The target was a flavodoxin-like domain-containing protein from Mycobacteriaceae: MKPTVATATPTPRQTGHRPQDRDHATPYKLIVLAPDAAEAVSAAGGLVVDALRAGWRVAIYLESETHVRALEILGATGHALPATFDTESHRPDAVLFAAPMYQRHRGVRRFIADTTRLHGVDVAVWGGTWPAATASVSEFEHRLSSAACAFKHYALKAADTEAPSSTKEVFTGRFHRLIEIEPALPD

The starting design was an 86-residue minibinder: MSEVEEAAEYFVRRYKNIIKQSKEEGIDPEEANKTVANLFRRWLRALKEDGDSEFAIRFLKALARKGSGDDSTKKAFRKIAEKFTQ

The site was largely helical. On the target, V49, L52, I73, L74, A150, F151 and Y154 offered nonpolar surface, while R53, R57, R69, E72 and K157 supplied charges. The binder's first helix ran from E3, beside target A150, to E25, which formed a salt bridge with target R57. Its second helix set W43 against target I73 and F151, and L47 against target Y154. All structures and binding effects described here were predicted by computation, and none was measured in an experiment.

Round 1 combined E3→A, R14→Y and D52→S, and engagement with the target was predicted to be severely impaired. In the starting design, E3 had rested against target A150, R14 had touched target L52 and hydrogen-bonded to the G75 backbone, and D52 had met target Y154. The variant could not be placed reliably, so the loss could not be traced to one substitution.

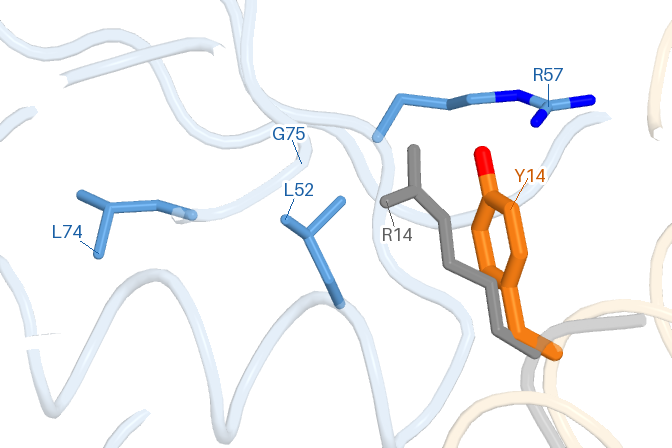
R14→Y is shown with target L52, R57, L74 and G75, with the old side chain in gray, the new one in orange and target residues in blue. Here and below, any dashes link polar atoms that lie close in one sampled model; the description keeps to bonds found in a majority of the models.

In round 2, the variant with A7→S, E25→D and D52→H showed poorer predicted binding. A7 had lain against target F151, E25 had paired with target R57, and D52 had touched target Y154. A shorter acid might have struggled to reach the arginine, but no dependable complex emerged to check this, and the parent sequence was kept.

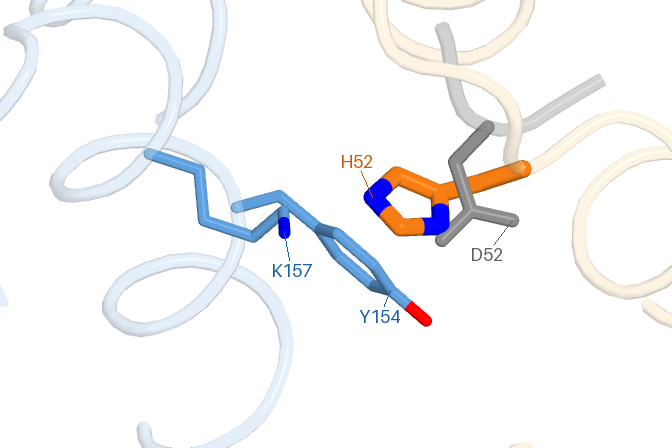
D52→H is shown with target Y154 and K157.

In the round 3 variant, carrying A7→S and E24→M, predicted recognition of the target was far better. S7 only grazed target A147, A150 and F151, while M24 settled against target A25, which the glutamate had merely brushed. Methionine plausibly suited that small nonpolar side chain better.

The binder also shifted. E3 reached target S146, L39 reached target G75, and W43 exchanged its contacts with target I73 for one with A150. Neither substitution could be credited alone, and both entered the parent sequence.

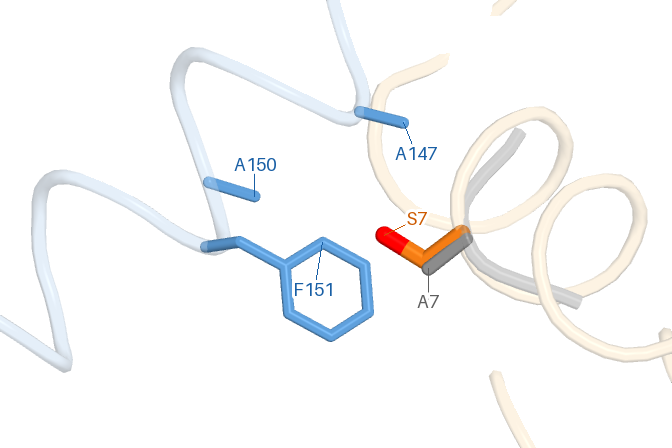
A7→S is shown with target A147, A150 and F151.

Round 4 examined E49→T and D50→H, which greatly diminished predicted binding. E49 and D50 had formed salt bridges with target R69 and K157, respectively. T49 made no lasting contact, and H50 touched target K157 and hydrogen-bonded to the A158 backbone without restoring the charge pair. W43 also lost touch with target A150 and Y154. Removing acids that faced basic residues was a likely cost.

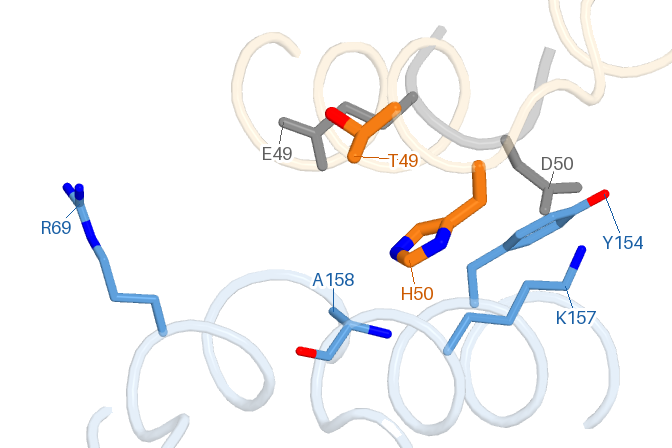
D50→H and E49→T are shown with target R69, Y154, K157 and A158.

Round 5 evaluated F11→Y, and this binder was expected to bind far more weakly than the parent sequence. F11 had rested against target F151, whereas the variant found no convincing placement. The only addition was a hydroxyl, which may have been crowded or left without a hydrogen-bond partner in nonpolar surroundings.

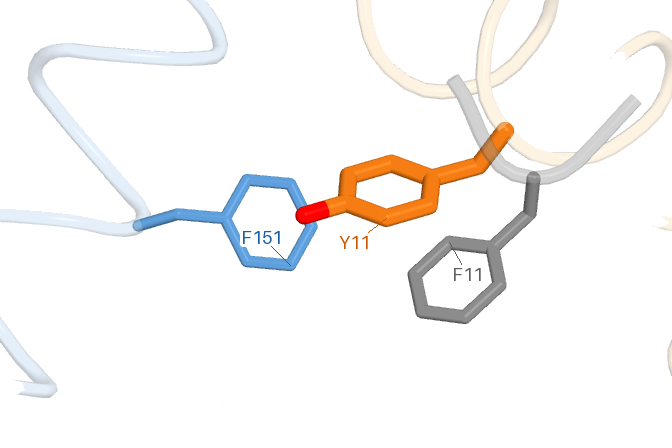
F11→Y is shown with target F151, with the variant laid onto the earlier design's pose.

The round 6 variant, with E6→K and Y10→F, engaged the target much less strongly than the parent sequence in the prediction. E6 had paired with target R53 and hydrogen-bonded to the backbone of S146 and A147. Y10 had lain against target V49, R53 and F151 and hydrogen-bonded to the L74 backbone. No reliable complex was obtained. Lysine probably repelled the arginine, and phenylalanine lacked the hydroxyl, so either could have mattered.

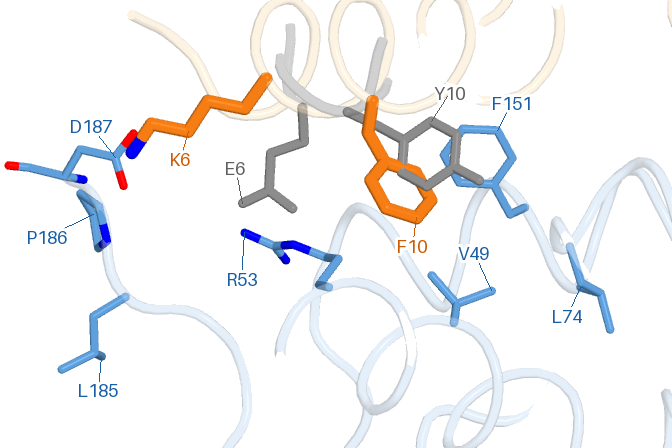
Y10→F and E6→K are shown with target V49, R53, L74, F151, L185, P186 and D187.

When the binder took on E49→Y in round 7, its predicted engagement was severely impaired. E49 had formed a salt bridge with target R69, and the variant's position on the target was uncertain. Together with the threonine in round 4, this suggested that the negative charge at position 49 was valuable.

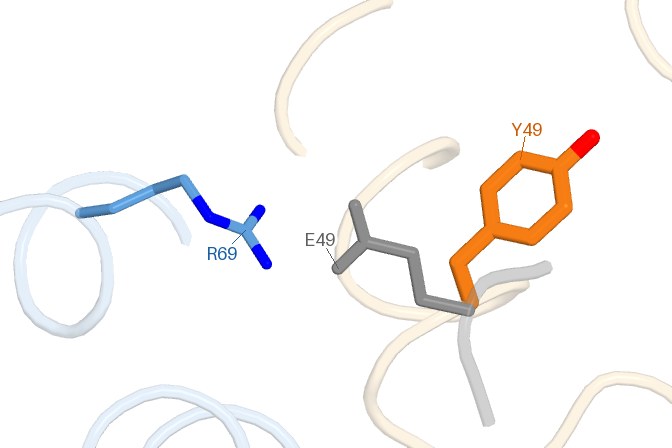
E49→Y is shown with target R69, with the variant laid onto the earlier design's pose.

In round 8, the E25→Y variant showed poorer computed binding. Tyrosine leaned against target P27 but gave up the glutamate's salt bridge with target R57. Aromatic rings often stack well on proline, yet here that contact apparently did not replace what the glutamate had offered.

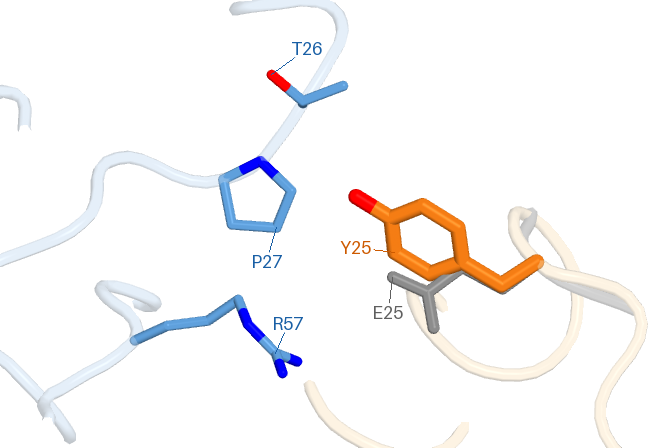
E25→Y is shown with target T26, P27 and R57.

In the round 9 variant, with E3→N, Y10→K and F55→Y, modelled recognition was far poorer. E3 had touched target S146 and A150, and F55 had only skimmed target A150 and Y154. Lysine at position 10 removed the ring that met target V49, R53 and F151 and would have brought positive charge near R53. This made it a plausible cause, although the variant had no trustworthy structure.

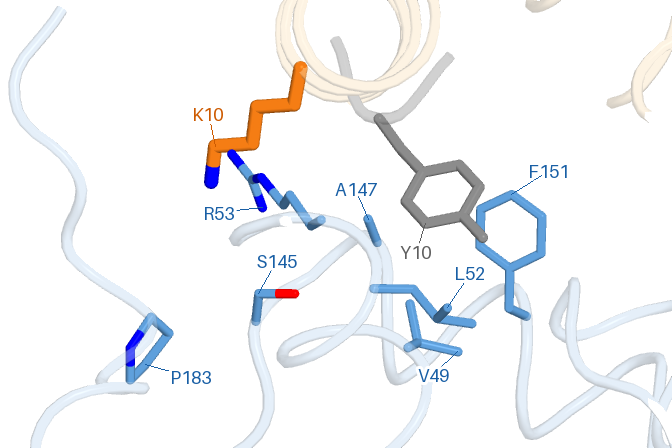
Y10→K is shown with target V49, L52, R53, S145, A147, F151 and P183, with the variant laid onto the earlier design's pose.

Round 10 examined E9→N, and predicted binding was sharply diminished by it. E9 had made only glancing contact with target R53, and N9 made no persistent contact. So small a difference did not explain the size of the loss. Longer-range attraction to the arginine, or asparagine's weaker tendency to form helices, might have contributed.

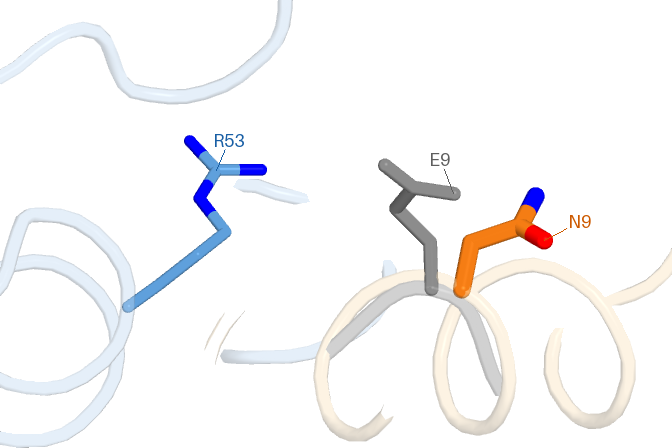
E9→N is shown with target R53.

Round 11 evaluated S7→W with R13→W, giving a binder expected to bind far more weakly than the parent sequence. S7 had sat close to target A147, A150 and F151, and R13 had lain along target R53. The complex could not be modelled with confidence. Position 7 may have lacked room for tryptophan, but the substitutions were not separated.

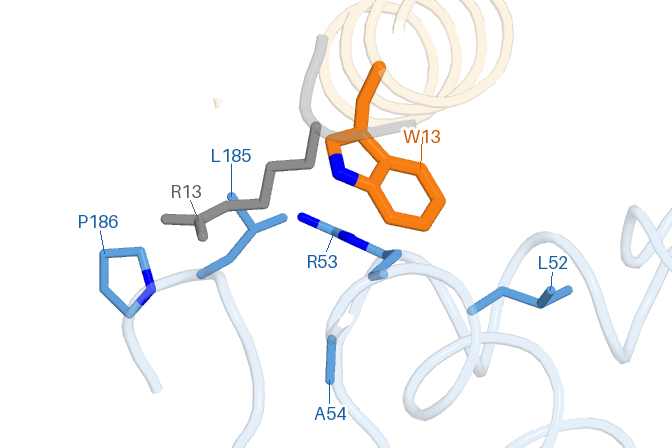
R13→W is shown with target L52, R53, A54, L185 and P186.

The round 12 variant, with E3→I and W43→R, was predicted to engage the target much less strongly than the parent sequence. I3 kept only a faint contact with target A150. R43 left the tryptophan's place against target A150, F151 and Y154 and hydrogen-bonded to the backbone of I73 and L74. The binder shifted, and E6 lost its bonds to the backbone of target S146 and A147. The new hydrogen bonds seemed a poor exchange for aromatic packing.

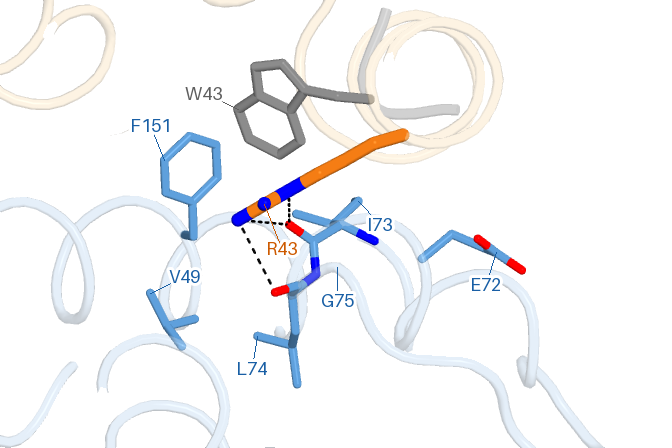
W43→R is shown with target V49, E72, I73, L74, G75 and F151, with the old binder laid onto the new pose.

When the binder took on E6→D in round 13, its predicted engagement was enhanced. Aspartate retained the salt bridge with target R53 and the hydrogen bonds to the backbone of target S146 and A147. Its own backbone now also bonded to R53, and the backbone of binder M1 bonded to S146. The shorter acid may have let the start of the helix sit more snugly. D6 joined the parent sequence.

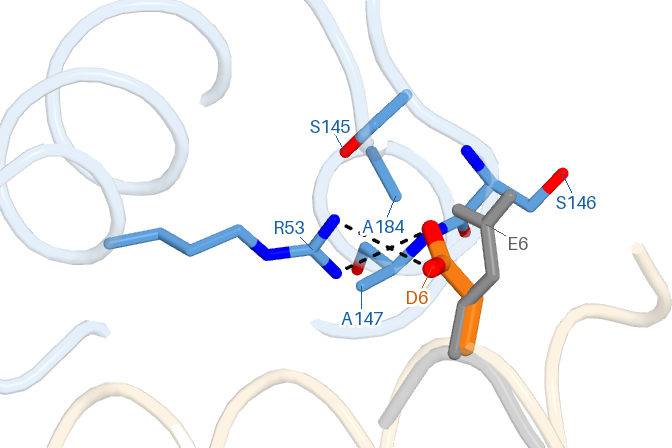
E6→D is shown with target R53, S145, S146, A147 and A184.

In round 14, the variant with E3→I, R14→H and D50→Y showed poorer predicted binding. I3 kept the contacts with target S146 and A150, while H14 stayed against target L52 and added a hydrogen bond to the G75 backbone. Y50 touched target K157 and A158 but lost the salt bridge with K157. Elsewhere, F11 parted from target F151, and Q21 lost its bond to target G55. The missing acid was one possible cause among several.

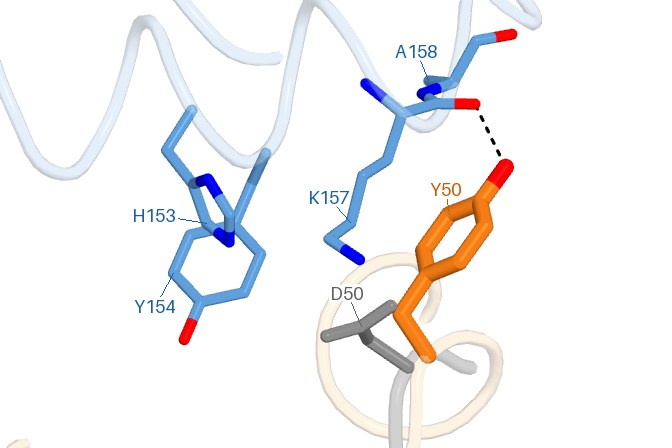
D50→Y is shown with target H153, Y154, K157 and A158.

In the round 15 variant, with E3→V, W43→F and A62→E, predicted recognition was essentially intact. V3 still touched target S146, and position 62 had no stable target contact before or after. F43 kept target F151 and Y154 but no longer reached I73 or A150, suggesting that a smaller aromatic ring could suffice. E25 lost its salt bridge with target R57, so that pair was not indispensable. With no clear gain, the parent sequence was retained.

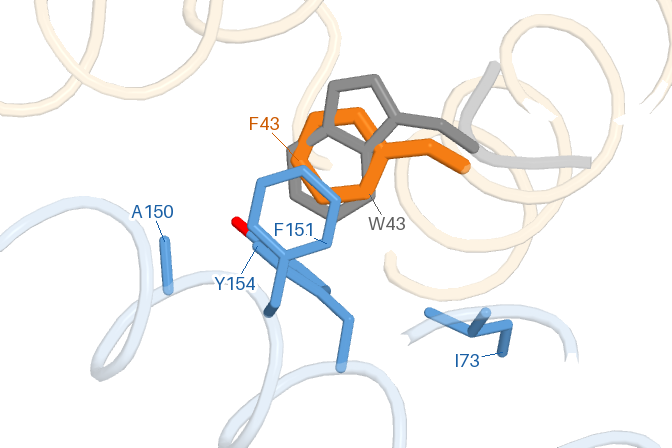
W43→F is shown with target I73, A150, F151 and Y154.

Round 16 examined D6→H with E25→Y, and modelled binding was greatly diminished. The substitutions removed the acids that had paired with target R53 and R57, and no credible binding arrangement was found. E25→Y alone had been less damaging in an earlier parent sequence, which hinted that losing D6 added to the cost.

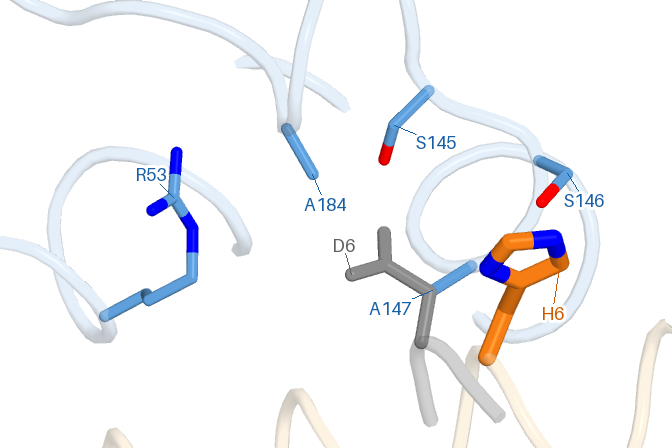
D6→H is shown with target R53, S145, S146, A147 and A184.

Round 17 evaluated Y10→A with L47→H, and this binder was expected to bind far more weakly than the parent sequence. Alanine could hardly have covered target V49, R53 and F151 or supplied tyrosine's bond to the L74 backbone. Histidine put a polar ring where leucine had met target Y154. Both changes probably weakened nonpolar packing, though the predicted complex was too uncertain to show it.

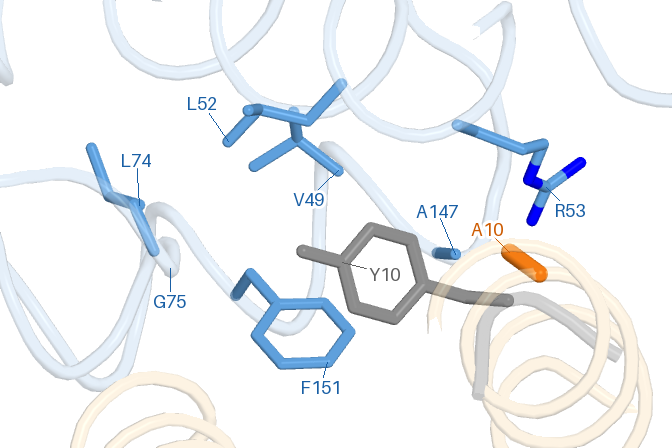
Y10→A is shown with target V49, L52, R53, L74, G75, A147 and F151, with the variant laid onto the earlier design's pose.

The round 18 variant, with L39→F, R42→K and D50→E, was predicted to engage the target more strongly than the parent sequence. L39 had touched target G75, whereas F39 also reached I73, L74 and F151. R42 had rested against target E72, whereas K42 formed a salt bridge with it and touched R69. E50 stayed against target Y154 and K157 but without the salt bridge, so that bond was not essential. Broader packing and the new charge pair plausibly shared in the gain, and all three substitutions were kept.

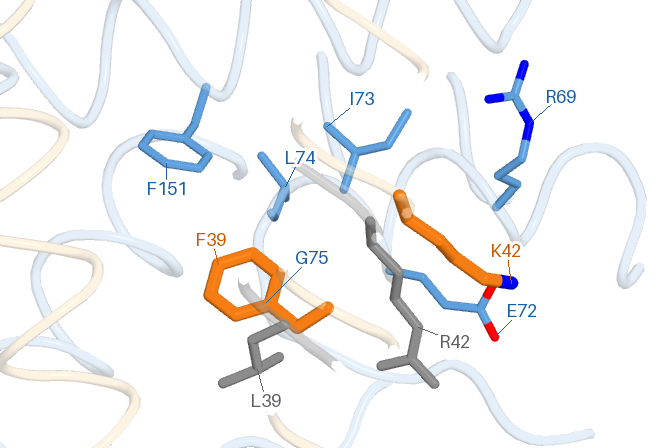
L39→F and R42→K are shown with target R69, E72, I73, L74, G75 and F151.

This variant was the best design overall. It carried E6→D, A7→S, E24→M, L39→F, R42→K and D50→E, had a confidently modelled interface, and was predicted to bind far better than the starting design.

Its sequence was: MSEVEDSAEYFVRRYKNIIKQSKMEGIDPEEANKTVANFFRKWLRALKEEGDSEFAIRFLKALARKGSGDDSTKKAFRKIAEKFTQ

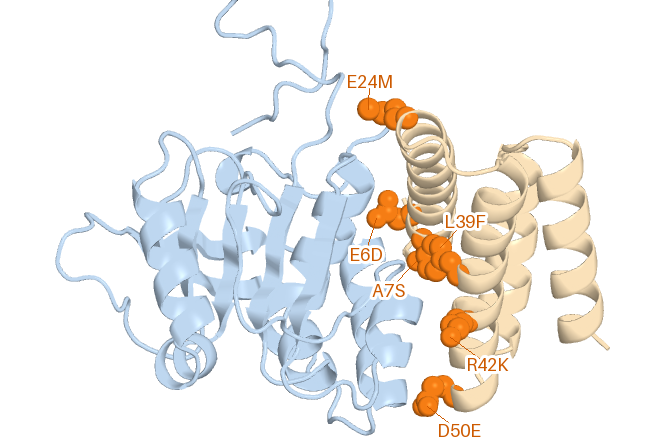
The whole final complex is shown with the target in pale blue, the binder in pale orange and the side chains that differ from the start as orange spheres.

For this target, the predictions favored a nonpolar core around target F151 and its neighbors. On the binder, this meant tyrosine at position 10, phenylalanine at 11 and 39, tryptophan or phenylalanine at 43, leucine at 47 and a small residue at 7. Methionine at 24, which ended up against target P27, extended the nonpolar contact. Around the core, they favored complementary charges: aspartate at 6 for target R53, glutamate at 25 for target R57, glutamate at 49 for target R69, and lysine at 42 for target E72. Glutamate at 9 and an acid at 50 were also preferred, even without a salt bridge.

The clearest changes to avoid, each tested alone, were a hydroxyl on the ring at 11, asparagine at 9, and tyrosine at 25 or 49. Evidence from combined substitutions was less direct, but it argued against lysine or histidine at 6, any of the replacements tried for Y10, bulk at 7, and arginine at 43.